Mutations in an antibody Fv modelled against a DUF2642 domain-containing protein

The target was a DUF2642 domain-containing protein from Bacillales, with the sequence: MNEKWNLNDPYVYGALNGLLNQPISVQTPRGSVRGMLRKVMPDHIVVQMGGAPFYIRINQIIWFKPEATRITPDSAE

The starting Fv, numbered sequentially along each chain, was: VH: QVQLQQSAAELARPGASVKMSCKASGYTFTGHYIHWIKQRPGQGLEWIGYINIGVGYIEYNQKFRDKTTLTADKSSSTAYMQLSSLTSEDSAVYYCARDSDTFTDLEYWGQGTLVTVSA VL: QAVVTQESALTTSPGETVTLTCRSSTGAVTTSNNANWVQEKPDHLFTGLIGGTSNRFPGVPARFSGSLIGDKAALTITGAQTEDEAIYFCALSYGRLMVFGGGTKLTVL

All structures and effects described here were computed predictions, and none was measured.

The first step combined heavy-chain Y33I and D99P with light-chain S32F and was predicted to weaken binding greatly. No reliable complex emerged. Originally, heavy-chain Y33 lay against target K39 and hydrogen-bonded to the target V40 backbone, heavy-chain D99 formed a salt bridge with that same lysine, and light-chain S32 touched target M36. Proline cannot supply the charge, making D99P a plausible but unproven cause.

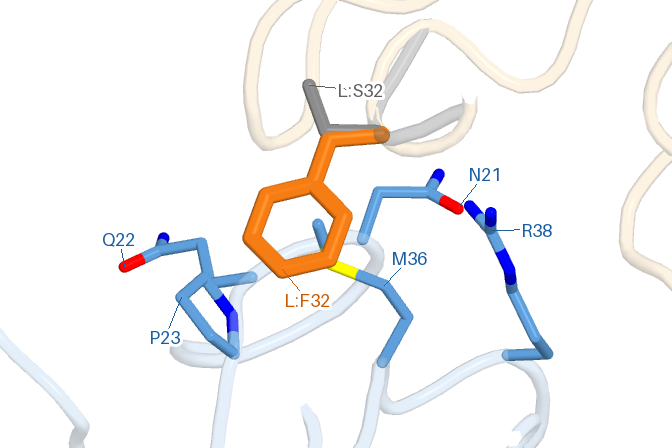
Light-chain S32F laid onto the earlier pose near target N21, M36 and R38, with the old side chain gray, the new one orange and target residues blue. Dashes in these pictures mark polar contacts in a single prediction; the text counts only contacts that most of the models share.

Heavy-chain T104V with light-chain R96K came out ahead in the prediction. The valine kept threonine's contact with target L20 and added target K39, as might suit a nonpolar group beside a leucine and the hydrocarbon stem of a lysine. Light-chain K96 only grazed the target, giving up arginine's packing and backbone hydrogen bond at target G18. The pair was carried forward as the parent sequence.

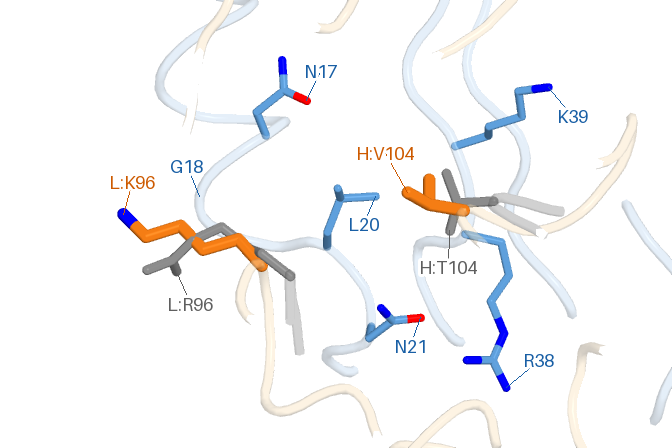
Heavy-chain T104V and light-chain R96K with target G18, L20 and K39.

With heavy-chain F29Y, V55L and S100D, predicted affinity decreased sharply, and the Fv could not be placed with confidence. In the parent sequence, F29 made no lasting target contact, V55 rested on target Y13 and P42, and S100 shared a backbone hydrogen bond with target K39. A longer leucine may have fitted poorly, although the three mutations could not be separated.

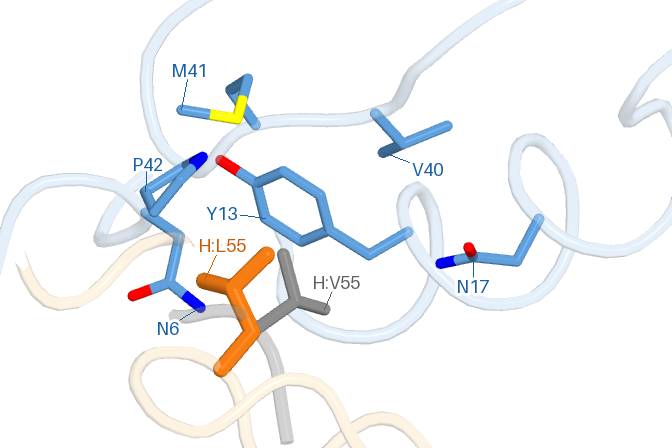
Heavy-chain V55L laid onto the earlier pose near target Y13 and P42.

Heavy-chain Y33I with light-chain T31D left predicted binding essentially unchanged and was not kept. Isoleucine lost tyrosine's packing on target L20 and K39 and its hydrogen bonds to target N17 and V40, while light-chain D31 preserved the backbone bond to target R38. A new hydrogen bond from heavy-chain T102 to target Y55 may have compensated. Y33I alone was therefore unlikely to explain the first step.

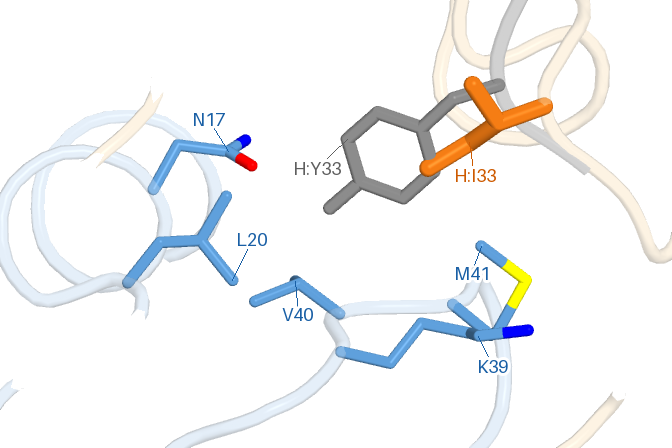
Heavy-chain Y33I with target N17, L20, K39 and V40.

The modelled interface deteriorated severely under heavy-chain V55L, T102W and V104E, leaving no dependable pose. Tryptophan added bulk where T102 had only brushed the target, and glutamate put a charge where V104 had packed on target L20 and K39. V55L had now appeared in two large losses, though never alone.

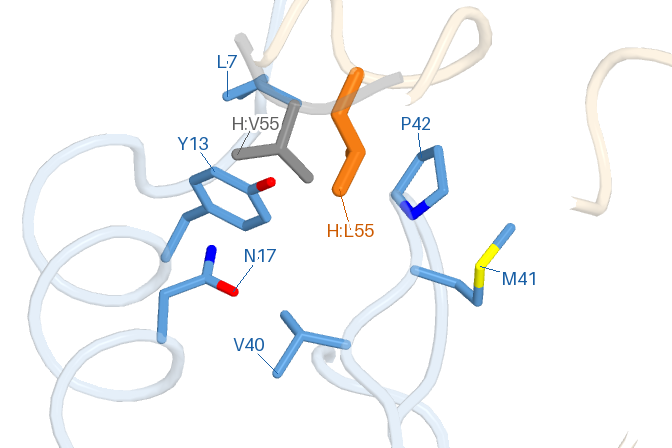
Heavy-chain V55L with target Y13, M41 and P42.

Light-chain N34Y was predicted to weaken binding. The tyrosine packed against target N21 and R38, which asparagine had scarcely reached, but light-chain T31 lost its backbone bond to R38 and light-chain S32 left target M36. The ring may have displaced its own loop, at a cost that new contacts by heavy-chain T102 and F103 did not repay.

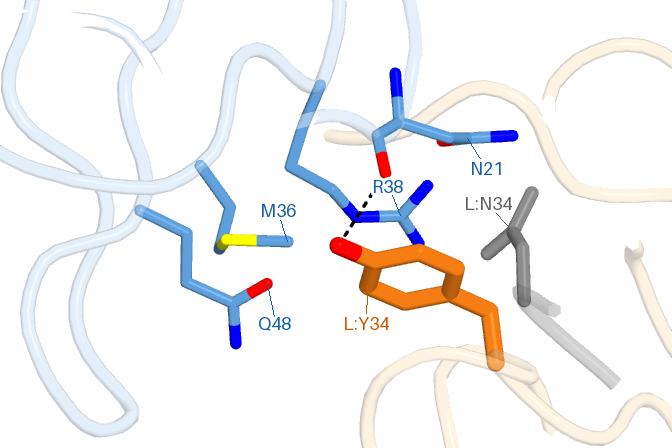
Light-chain N34Y with target N21, M36 and R38.

Heavy-chain T30M and S100D together made no appreciable difference to predicted affinity and were set aside. Position 30 exchanged a faint contact with target P42 for another with target W5. Position 100 kept its bond to target K39, presumably because a backbone interaction can survive a change of side chain. This shifted suspicion for the third step toward F29Y or V55L.

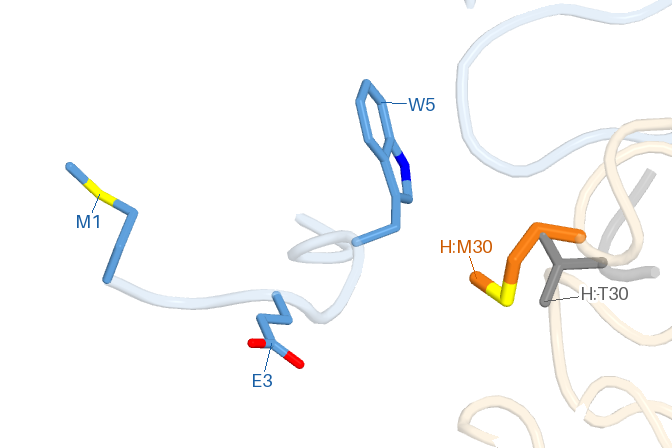
Heavy-chain T30M with target M1, E3 and W5.

Heavy-chain G54F with light-chain G95N came out far behind in the prediction. The phenylalanine reached target W5, L7 and P42, but neighbouring heavy-chain V55 lost its own contact with P42. Light-chain N95 hydrogen-bonded to target Q22, replacing glycine's backbone bond to target N21. Either glycine might have allowed a loop shape that larger residues disfavor.

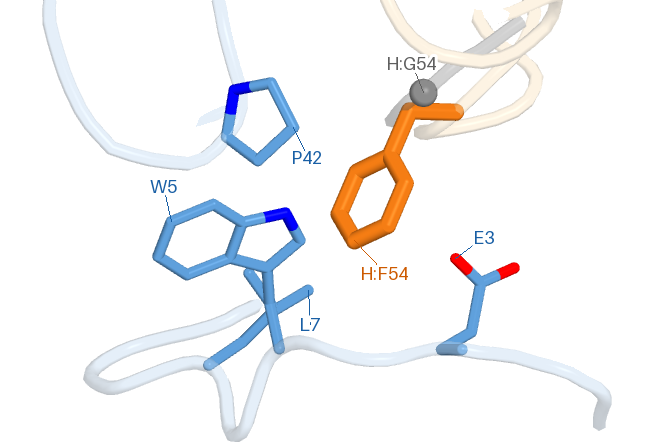
Heavy-chain G54F with target W5, L7 and P42.

Heavy-chain G54W, tested alone, also produced a large decrease in predicted affinity. Tryptophan packed on target P42, which glycine had hardly touched, and heavy-chain V55 again lost that contact. The shared pattern suggested that a large ring at position 54 disturbed the seating of CDR-H2.

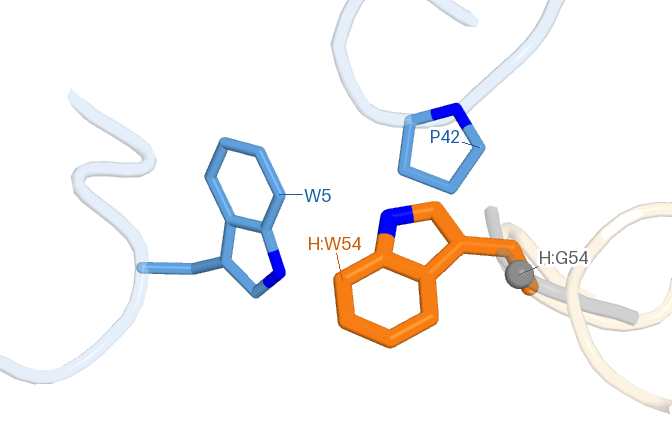
Heavy-chain G54W with target W5 and P42.

Combining heavy-chain T30S and Y57T with light-chain T31P was predicted to weaken binding drastically, and no trustworthy complex was obtained. Heavy-chain T30 had been peripheral, but Y57 had covered target G14 and helical N17, and light-chain T31 had bonded through its backbone to target R38. Threonine offers less surface than a ring, and proline restricts the backbone, so either could have contributed.

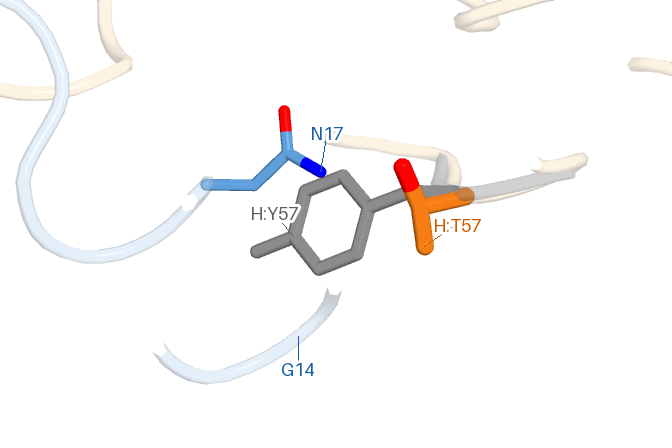
Heavy-chain Y57T laid onto the earlier pose near target G14 and N17.

The modelled interface deteriorated with heavy-chain T102I and V104P. Isoleucine firmed up a marginal contact with target P53, while proline kept target L20 but traded target K39 for R38. Heavy-chain Y33 also lost its hydrogen bond to target N17. Proline may have reshaped CDR-H3 unfavorably, though its effect was not isolated.

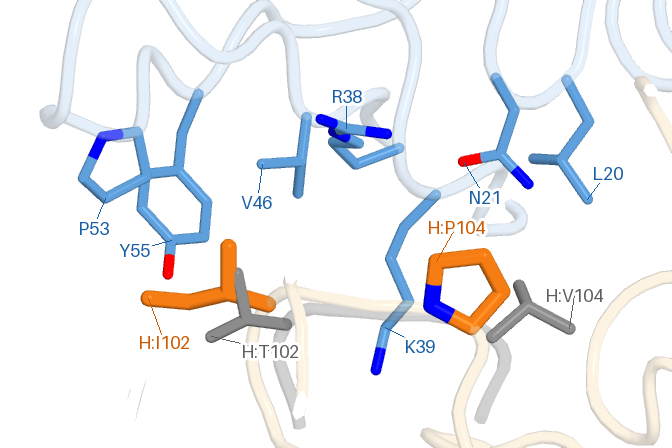
Heavy-chain T102I and V104P with target L20, R38, K39 and P53.

Heavy-chain G31P with light-chain S32D fell behind the parent sequence in the prediction. The proline packed on target M41, which glycine had only skimmed, and heavy-chain Y33 lost target L20. Aspartate stayed against target M36, where a charge is probably a poor match for the nonpolar methionine.

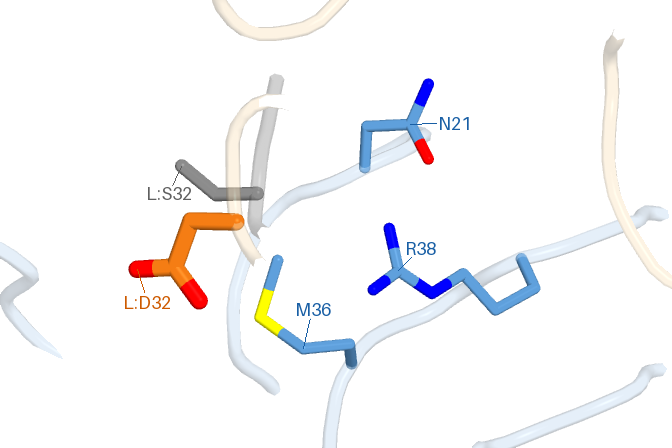
Light-chain S32D with target N21, M36 and R38.

Predicted affinity decreased steeply with heavy-chain F29G and Y33R plus light-chain G95P, and the pose became uncertain. F29 had no stable target contact, but this residue commonly supports CDR-H1 from within. Arginine replaced the tyrosine beside target K39, risking repulsion, and proline constrained a backbone that had bonded to target N21. Any of these could have been responsible.

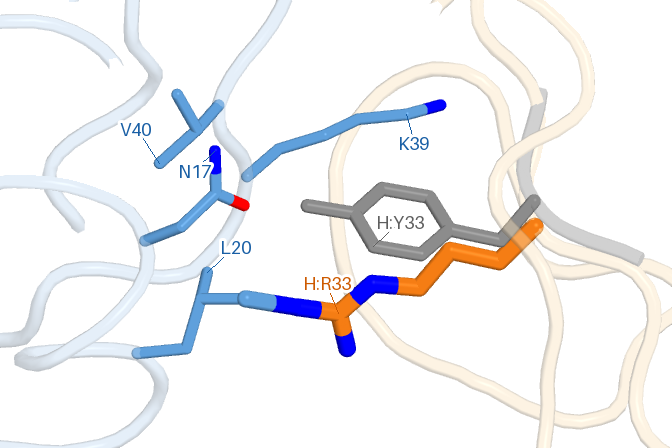
Heavy-chain Y33R with target N17, L20, K39 and V40.

Heavy-chain L106A was predicted to strengthen binding and entered the parent sequence. Neither leucine nor alanine made a persistent target contact, and heavy-chain N52 actually lost its hydrogen bond to target N17. The contacts did not explain the gain, although an indirect effect on CDR-H3 was possible.

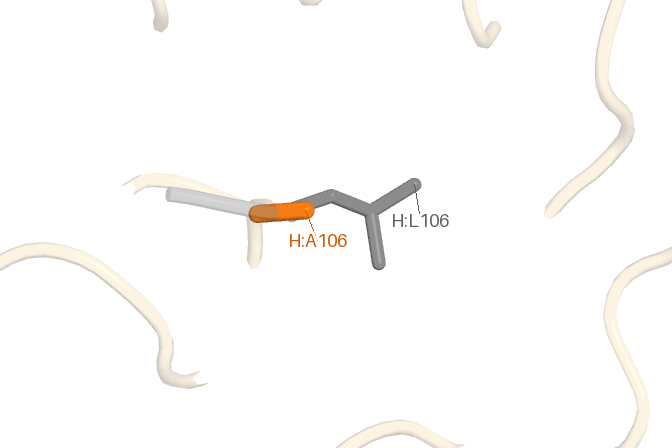
Heavy-chain L106A, with no target residue close enough to be drawn.

With heavy-chain Y57H and D101E and light-chain S32I, the modelled interface improved, and all three were carried forward. Histidine retained target N17 while releasing G14, and glutamate kept the backbone bond to target K39. Isoleucine packed on target M36, which serine by then barely reached, forming a plausible hydrophobic pairing. Heavy-chain Y50 also gained target L20. No single mutation could be credited.

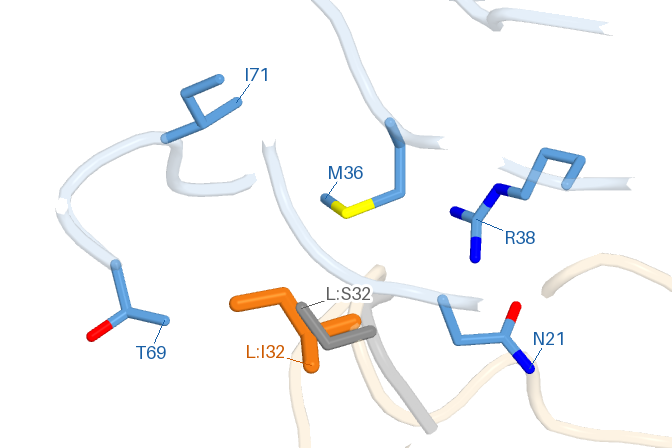
Light-chain S32I with target M36, R38 and T69.

Heavy-chain E101D and V104T with light-chain I32S, all reversions to starting residues, decreased predicted affinity. Aspartate lost the backbone bond to target K39. Threonine kept target L20 and hydrogen-bonded to the target R38 backbone but no longer packed on K39, while serine still met target M36. The looser hold on K39 offered a likely explanation.

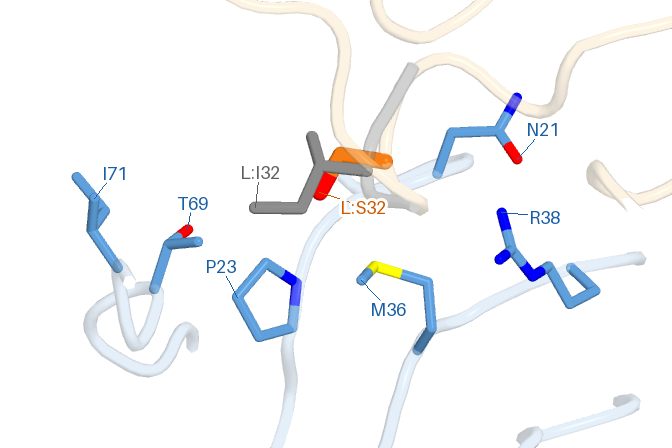
Light-chain I32S with target N21, M36 and R38.

Heavy-chain F103P was predicted to weaken binding considerably. Phenylalanine had lain across target R38 and Q48, whereas proline reached only R38. An aromatic face can stack against the flat ends of arginine and glutamine, so the loss probably reflected the missing ring, perhaps along with backbone strain.

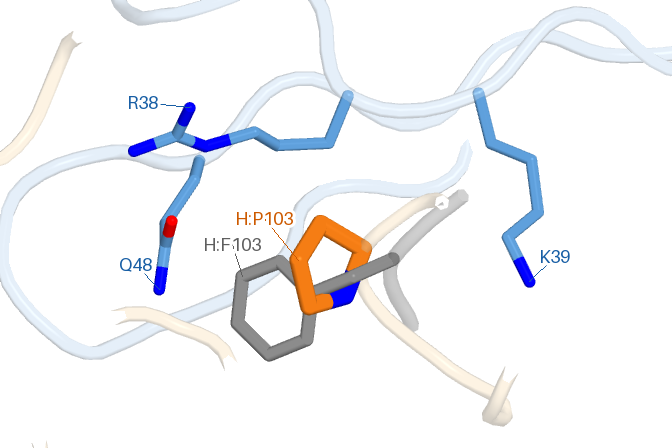
Heavy-chain F103P with target R38, K39 and Q48.

Heavy-chain Y33I and F103V with light-chain I32H came out far behind in the prediction. Heavy-chain I33 lost tyrosine's contacts with target K39, V40 and M41, and V103, like proline, missed target Q48. Histidine added target P23 and T69 to the M36 contact, but heavy-chain Y50 left target L20 and V104 left target K39. The result again pointed toward the ring at position 103, without isolating it.

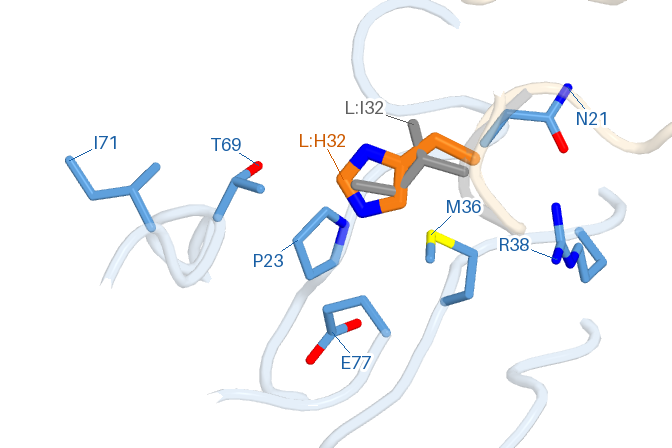
Light-chain I32H with target P23, M36 and T69.

The best design thus carried heavy-chain Y57H, D101E, T104V and L106A with light-chain S32I and R96K. It came out far ahead of the start in the prediction, with a confidently modelled interface, and its sequence was: VH: QVQLQQSAAELARPGASVKMSCKASGYTFTGHYIHWIKQRPGQGLEWIGYINIGVGHIEYNQKFRDKTTLTADKSSSTAYMQLSSLTSEDSAVYYCARDSETFVDAEYWGQGTLVTVSA VL: QAVVTQESALTTSPGETVTLTCRSSTGAVTTINNANWVQEKPDHLFTGLIGGTSNRFPGVPARFSGSLIGDKAALTITGAQTEDEAIYFCALSYGKLMVFGGGTKLTVL

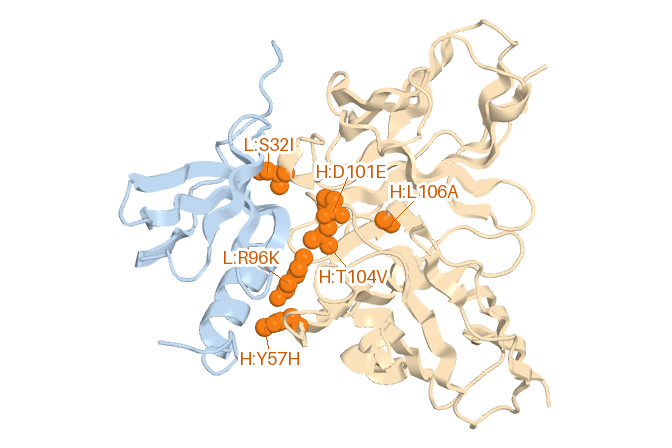
The whole final complex, with the target pale blue, the binder pale orange and side chains that differ from the start as orange spheres.

Overall, the predictions favored a binder that surrounded target K39, with an acidic side chain at heavy-chain 99, backbone hydrogen bonds at 100 and 101, and packing from Y33 and V104, although Y33 was replaceable in one combination. They favored an aromatic ring at heavy-chain 103 across target R38 and Q48, and a small residue at heavy-chain 106. Less directly, they supported valine at heavy-chain 104 by target L20, valine at 55 by target Y13 and P42, a ring at 57 by target N17, and isoleucine at light-chain 32 on target M36. Backbone bonds from light-chain T31 and G95 to target R38 and N21 helped complete the interface. The predictions disfavored large rings at heavy-chain 54 and light-chain 34, even though these made new contacts, and every variant that introduced proline into a binding loop came out behind.